User: The target is an ATP synthase F1 complex delta/epsilon subunit N-terminal domain-containing protein from unclassified Candidatus Bipolaricaulota.

Target sequence: MDVRLIAADREVFSGEAKALYARGVEGWFGILPGHAPAAFALEDAPLRVVTDSGERTFQVKAGVVHVRRDGVVILADEVSQGA

Starting nanobody, numbered sequentially along the chain: EVQLVESGGGLVQAGGSLRLSCAASGSIFSILLMRWYRQAPGKQRELVASIFSSGSIYYVDSVKGRFTISRDNAENTLYLQMNSLKPEDTAVYYCWDLKVNGRIRDYWGQGTQVTVSS

Structure prediction before any mutation:
């Protein structure tokens, strides 16, 4: 699935992912290819993007995930690289 | 199909002001993020300002305190108020938006010229 992580000042990540894991207001959740269209408000917590080449971790602030059939976009006020 | 139309560019003396407008098509609720970019002759296009549908705003350092981005949800319009203009602000200004209407799409405007004379 195509994933775009967009902060206020830049596009932080753009690429294919096998899975996305994040913390929403009701707990941790995952998005896999074929996930139904949805939107999720995020807690200030790690966002994990799993790719063929490995896992990327981002710290997001004021994030929202939008899931559509053609991909996923994550909007956040601020994004920093985890470790 | 016309998605974004910029207006309000022109020639202005240094220290003057201009207000750029960008009319977007479609529902304002499908537009998650709007931005102004600019491209000076011989330079790469650069981000100037962003506004999220949430109201969060970003400015590049060179325009902070001089430029104000805003959006009018009722008119589906993005604005850039440019005050205290400098010759280095001379560029083609582009509107951009990110829409989510079943599909995730970003759209560019055609650009409007801003020229600041000394």
């Amino acid at each position: 699935m195509d994933v775009r992580l967009i902060a206020a000042d830049r596009e932080v990540f753009s690429g294919e992912a096998k899975a996305l894991y994040a913390r929403g207001v009701e707990g941790w959740f995952g998005i896999l290819p074929g996930h139904a269209p949805a939107a999720f408000a995020l807690e200030d917590a790690p966002l994990r993007v799993v790719t063929d080449s490995g896992e990327r971790t981002f710290q997001v602030k004021a994030g929202v995930v939008h899931v559509r059939r053609d991909g996923v976009v994550i909007l956040a006020d601020e994004v920093s690289q985890g470790a | 199909e016309v998605q974004l139309v910029e207006s309000g560019g022109g020639l202005v003396q240094a220290g003057g002001s201009l207000r750029l407008s960008c009319a977007a098509s479609g529902s304002i609720f499908s537009i998650l993020l709007m931005r102004w970019y600019r491209q000076a002759p011989g330079k790469q296009r650069e981000l100037v300002a962003s506004i999220f549908s949430s109201g969060s705003i970003y400015y590049v350092d060179s325009v902070k305190g001089r430029f104000t981005i805003s959006r009018d949800n009722a008119e589906n319009t993005l604005y850039l108020q440019m005050n205290s203009l400098k010759p280095e602000d001379t560029a083609v200004y582009y509107c951009w938006d990110l829409k989510v209407n079943g599909r995730i799409r970003d759209y560019w405007g055609q650009g409007t010229q801003v020229t600041v004379s000394s």

All structures and binding outcomes here are computer predictions, not measurements.

What does Phe52Leu + Ser56Thr do in the nanobody's CDR2?

Advisor: The pair is predicted to improve binding and becomes the current lead. Phe52 lay against target Ala7, Ala8 and Leu75, while the smaller leucine keeps only Ala8. Thr56 retains serine's hydrogen bond to target Asp77 and also packs against it. That closer fit may contribute, though this variant cannot separate the two mutations.

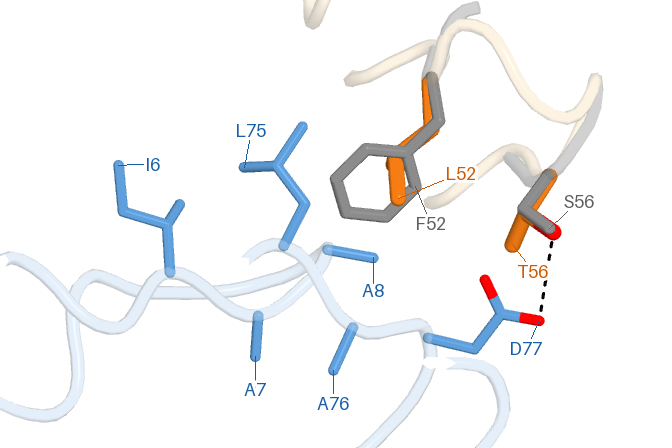
Phe52Leu + Ser56Thr near target Ala8, Leu75 and Asp77, with old side chains gray, new ones orange and target residues blue. In every panel, a dashed line is a polar contact in that particular model; only those that persist from model to model count as bonds in the text.

User: What about Leu52Met on top of that?

Advisor: Computed binding goes up, so methionine is carried forward. Leucine touched only target Ala8, whereas methionine also reaches Leu75 and Ala76. Its longer, flexible side chain seems to suit this nonpolar patch in the present design.

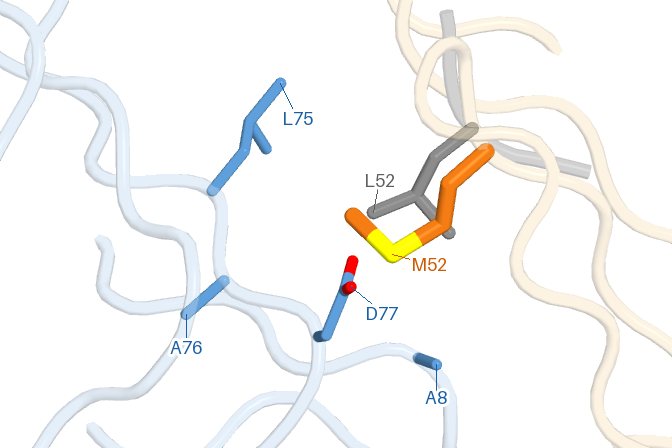
Leu52Met with target Ala8, Leu75, Ala76 and Asp77.

User: How does Asp106Glu in CDR3 fare?

Advisor: It is expected to hurt, and Asp106 stays. Both acids form a salt bridge with target Arg4, so the contacts do not explain the difference.

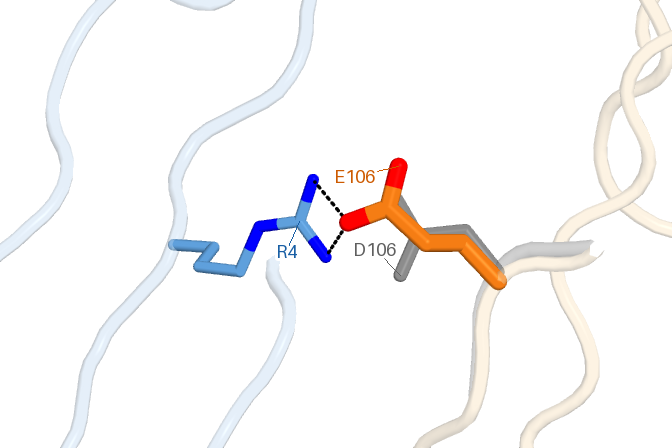
Asp106Glu beside target Arg4.

User: And Leu98Pro + Gly102Asn + Arg105Phe, all in CDR3?

Advisor: Computed binding drops sharply, with no reliable docking arrangement, so the lead stands. Leu98 grazed target Arg4, Ile6, Val73 and Leu75, Gly102 grazed target Arg68, and Arg105 formed a salt bridge with target Asp70. Phenylalanine cannot supply that charge, and adding proline or removing glycine could reshape the loop. Any of these might be responsible.

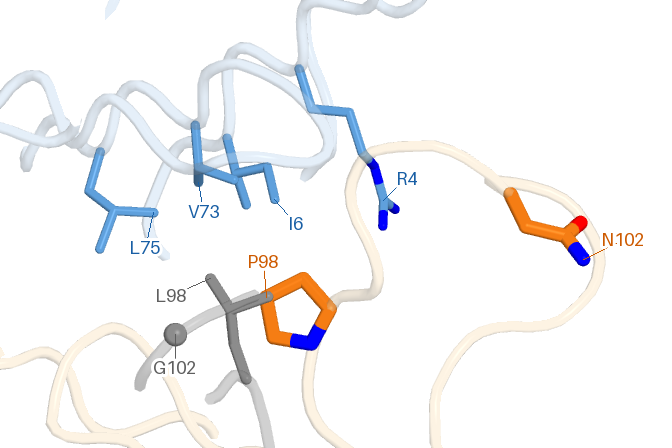
Leu98Pro and Gly102Asn, with target Arg4, Ile6, Val73 and Leu75.

User: What happens with Ser50Glu + Tyr58Asn + Val100Thr?

Advisor: This variant is predicted to impair binding severely and is dropped, as the model cannot place it confidently. In CDR2, Ser50 hydrogen-bonded to the backbone of target Ala8, and Tyr58 covered target Ala8 and Asp9. In CDR3, Val100 met target Arg68 through packing and a backbone hydrogen bond. Bringing an acid near that aspartate while removing the aromatic ring could plausibly be costly.

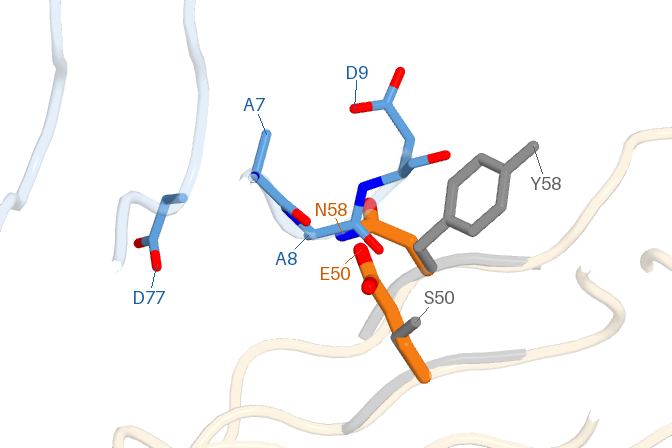
Tyr58Asn and Ser50Glu laid onto the earlier design's pose, near target Ala7, Ala8, Asp9 and Asp77.

User: What is the prediction for Met52Asn + Tyr58Trp + Val100Ile?

Advisor: It is expected to hurt badly and is not kept. Polar asparagine replaces the methionine that lay on target Ala8, Leu75 and Ala76, while bulkier side chains go where the nanobody met target Ala8, Asp9 and Arg68. Lost nonpolar packing and crowding are both possible, but there is no dependable modelled complex to tell them apart.

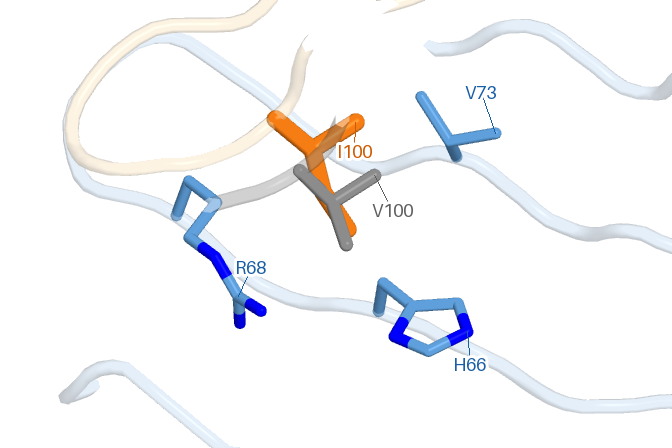
Val100Ile near target His66, Arg68 and Val73.

User: How about Leu32Ile + Met52Val + Ser54Arg?

Advisor: Computed binding falls a long way, leaving the lead unchanged. In CDR1, Leu32 touched target His66 and Leu75, but isoleucine keeps only Leu75. The short Val52 has no consistent contact. Arg54 gives up serine's hydrogen bond to target Asp77 and merely brushes target Val64, so an opposite charge does not guarantee a salt bridge. All three sites lose something, and the blame cannot be divided.

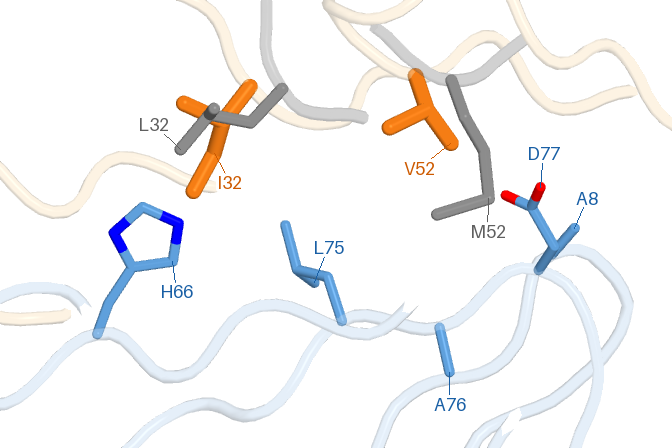
Met52Val and Leu32Ile near target Ala8, His66, Leu75, Ala76 and Asp77.

User: What if position 56 reverts, with Thr56Ser?

Advisor: That is predicted to impair binding, so threonine remains. Here both residues hydrogen-bond to and pack against target Asp77. The contacts leave the result unexplained, though threonine's extra methyl may hold the hydroxyl in a better position.

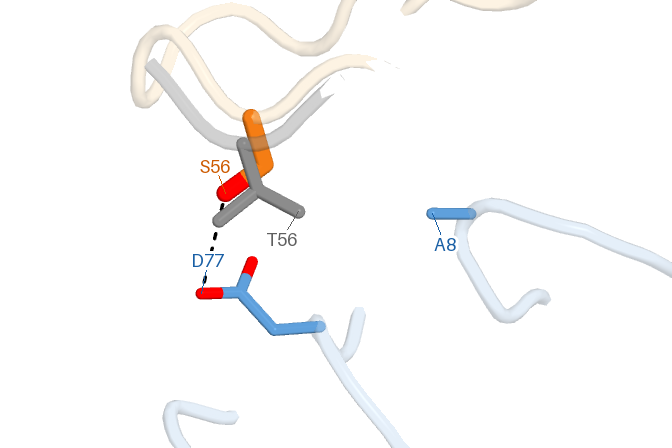
Thr56Ser with target Ala8 and Asp77.

User: What does Leu32Thr + Arg35Tyr + Arg103Gly give?

Advisor: Computed binding goes down steeply, no convincing complex emerges, and the variant is set aside. Leu32 rested on target His66 and Leu75, Arg35 hydrogen-bonded to the backbone of target Ala7, and Arg103 in CDR3 lay against target Asp70. Threonine offers less nonpolar surface, tyrosine adds a rigid ring and glycine loosens the loop, but no one cause is isolated.

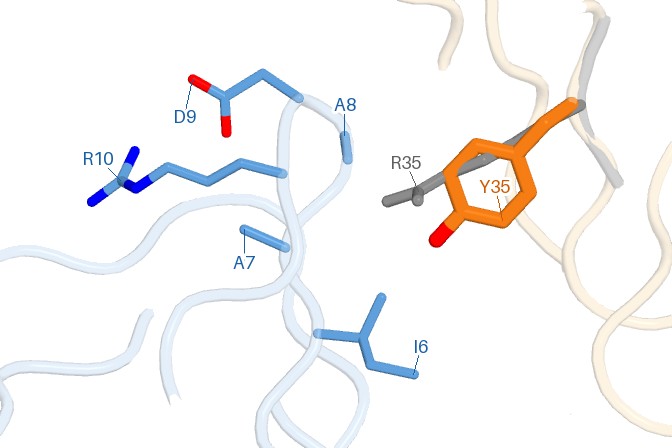
Arg35Tyr laid onto the earlier design's pose, near target Ile6, Ala7, Ala8, Asp9 and Arg10.

User: And Arg103Thr alone?

Advisor: Computed binding is essentially unchanged, and the lead keeps arginine. Threonine packs against target Asp70 as arginine did, suggesting that this contact needs neither a long side chain nor a positive charge.

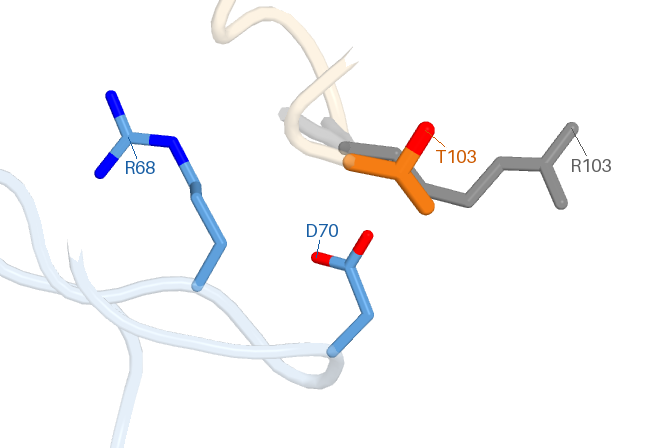
Arg103Thr near target Arg68 and Asp70.

User: What about Ser54Asp in CDR2?

Advisor: This single mutation is expected to hurt greatly and is rejected, with the model unable to settle on a binding mode. Serine's hydroxyl can donate a hydrogen bond to target Asp77. A charged aspartate cannot, and it probably repels the target's acid as well.

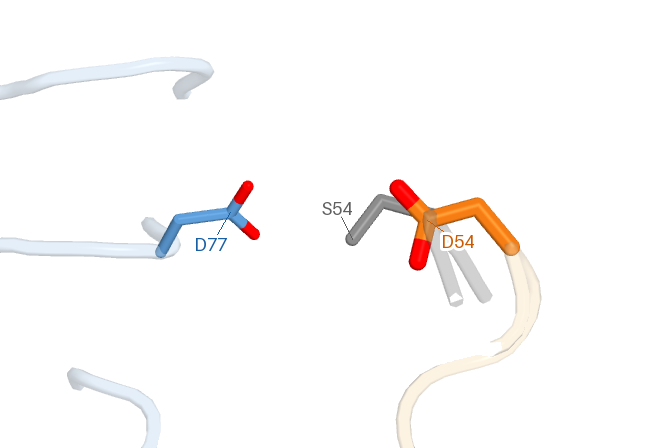
Ser54Asp laid onto the earlier design's pose, beside target Asp77.

User: How does Asn101Gly + Gly102Asp + Arg103Thr do in CDR3?

Advisor: It is predicted to improve binding and becomes the current lead. Asn101 had no lasting contact, but Gly101 makes a backbone hydrogen bond to target Arg68, while Val100 loses its own. Asp102 lightly touches target Arg68, Arg69 and Asp70, where glycine only grazed Arg68. Thr103 adds target Arg69 to its Asp70 contact. Since Arg103Thr alone was neutral, the gain probably involves the other mutations, perhaps through a reshaped, less positive loop facing two target arginines.

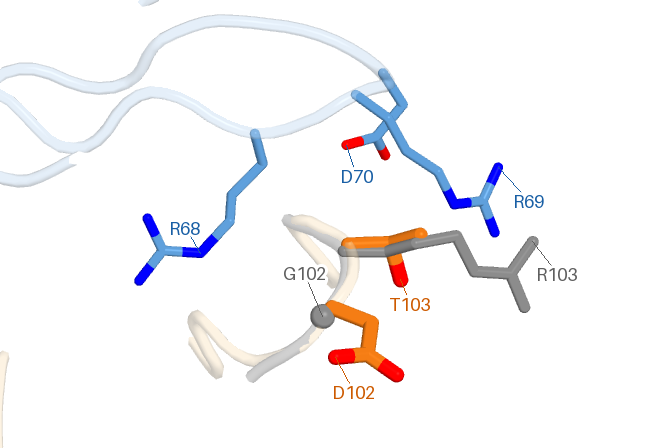
Arg103Thr and Gly102Asp with target Arg68, Arg69 and Asp70.

User: What comes of Lys99Gln + Ile104Phe + Asp106Glu?

Advisor: Computed binding rises, and all three CDR3 mutations are carried forward. Position 99 has no regular contact before or after. Phe104 keeps isoleucine's packing on target Arg68, Gly71, Val72 and Val73 and its backbone hydrogen bond to Asp70, and additionally reaches target His66. Meanwhile Leu98 loses target Leu75, and Val100 loses target His66. Glu106 preserves the salt bridge to target Arg4. Because Asp106Glu alone was unfavorable earlier, the broader ring at 104 is a plausible but unproven source of the gain.

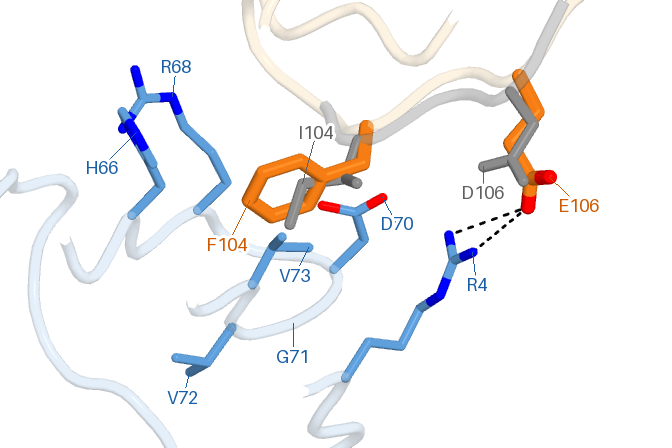
Ile104Phe and Asp106Glu with target Arg4, His66, Arg68, Asp70 and Val73.

User: And Leu33Tyr + Thr56Tyr + Asp102Tyr?

Advisor: These are predicted to impair binding heavily, so none is kept. Leu33 in CDR1 only brushed target Ile6, while Tyr33 packs on Ile6 and Ala8 and hydrogen-bonds to the target backbone at Ala7 and Ala8. Tyr56 touches target Ala8, Asp77 and Glu78, but trades the Asp77 hydrogen bond for one to Glu78. Tyr102 replaces glancing contacts with packing and a hydrogen bond to target Arg69. Elsewhere, Arg35 loses target Ala7 and Thr103 loses target Arg69. The large rings may gain their contacts by disturbing a better overall fit.

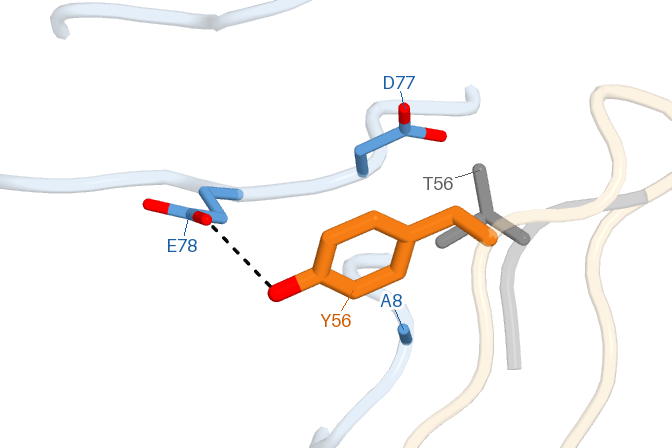
Thr56Tyr with target Ala8, Asp77 and Glu78.

User: What is the effect of Phe29Thr + Arg35Lys + Met52Leu?

Advisor: The combination is expected to help and takes over as the current lead. Position 29 in CDR1 makes no stable contact either way. Lys35 loses arginine's hydrogen bond to the backbone of target Ala7, and Leu52 keeps target Ala8 but releases Leu75 and Ala76. These losses do not account for the gain. Methionine beat leucine earlier, so either that preference depends on context or the other mutations outweigh it.

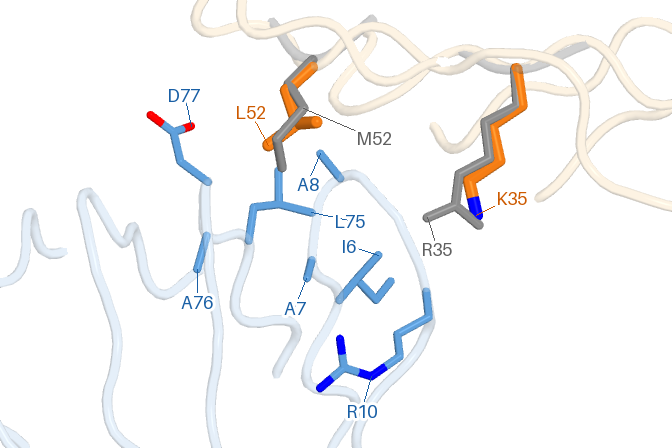
Met52Leu and Arg35Lys near target Ala7, Ala8, Leu75 and Ala76.

User: What about Met34Glu in CDR1?

Advisor: Computed binding stays about level, and Met34 is retained. Neither residue consistently touches the target. This position usually points into a nanobody's core, so a charge could carry a folding cost that a binding prediction misses.

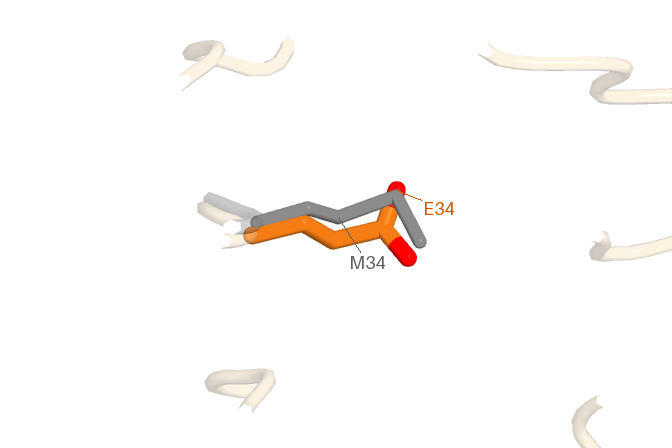
Met34Glu, with no target residue close enough to be drawn.

User: How does Leu33Glu + Thr56His + Leu98Gly fare?

Advisor: Computed binding plunges, with no trustworthy placement on the target, and the lead holds. Both leucines lightly touched target Ile6, with Leu98 also near target Arg4 and Val73, while Thr56 hydrogen-bonded to target Asp77. A charge beside that nonpolar surface, a gap left by glycine or a bulky histidine could each be at fault.

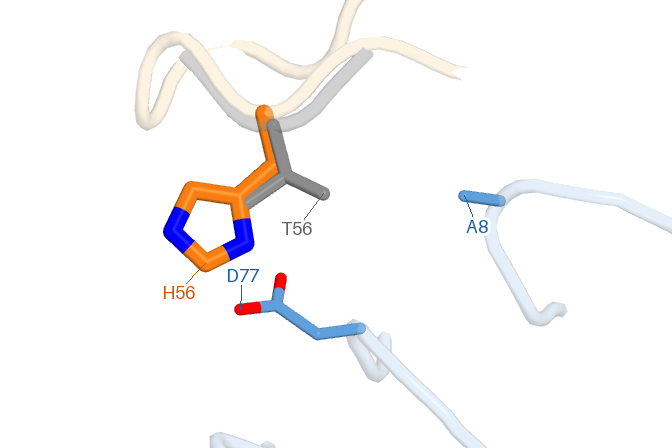
Thr56His laid onto the earlier design's pose, near target Ala8 and Asp77.

User: And Phe104Tyr in CDR3?

Advisor: It is expected to hurt substantially, so phenylalanine stays. Tyrosine keeps most contacts and gains a hydrogen bond to the backbone of target His66, but loses target Val72. Thr103 also loses target Arg69, while Leu33 now packs on target Ile6. The added hydroxyl may shift the ring out of a snug site, at a cost the new bond does not repay.

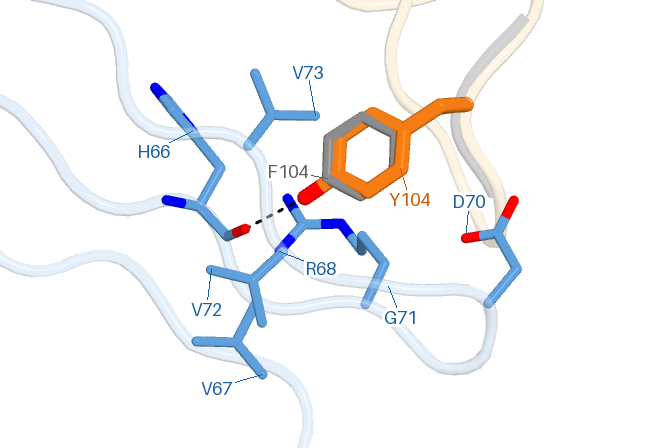
Phe104Tyr among target His66, Arg68, Asp70, Gly71, Val72 and Val73.

User: Which design is best overall?

Advisor: The lead established by Phe29Thr + Arg35Lys + Met52Leu is predicted to bind far better than the start, with a confidently modelled interface. It also carries Ser56Thr, Lys99Gln, Asn101Gly, Gly102Asp, Arg103Thr, Ile104Phe and Asp106Glu.

Its sequence is: EVQLVESGGGLVQAGGSLRLSCAASGSITSILLMKWYRQAPGKQRELVASILSSGTIYYVDSVKGRFTISRDNAENTLYLQMNSLKPEDTAVYYCWDLQVGDTFREYWGQGTQVTVSS

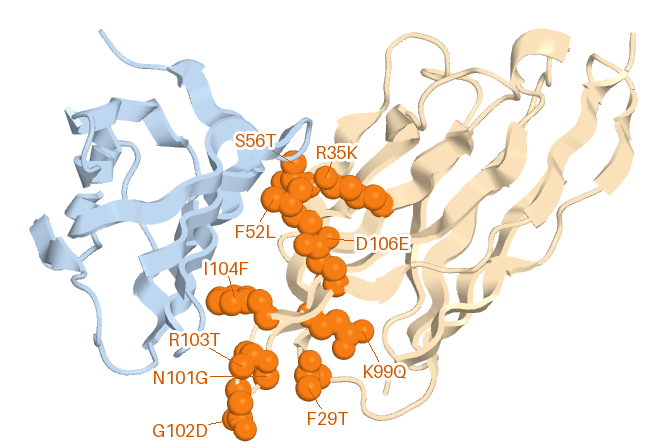
The final complex, with the target pale blue, the nanobody pale orange and side chains that differ from the start as orange spheres.

User: What does this target want from a binder?

Advisor: The predictions favor small hydroxyl side chains facing target Asp77, namely Ser54 and Thr56. Around target Ala8 and Asp9, the best design uses Ser50 for a backbone hydrogen bond, Tyr58 for packing, and leucine at 52, where methionine also works. Leu32 covers target His66 and Leu75.

In CDR3, they favor a hydrophobic residue at 104, with phenylalanine spanning target His66, Arg68 and Gly71 through Val73. Val100, Gly101 and Thr103 follow the target from Arg68 to Asp70, and 103 needs no positive charge. An acid at 106 pairs with target Arg4. Aspartate won the direct comparison there, although the best design carries glutamate.

The clearest things to avoid are aspartate at 54 and tyrosine at 104, with a smaller predicted penalty for serine at 56. Bulky rings at 56, valine or asparagine at 52, and replacements for Leu32, Tyr58 or Leu98 are also suspect, though they appeared only in combinations. Extra contacts alone do not ensure better predicted binding.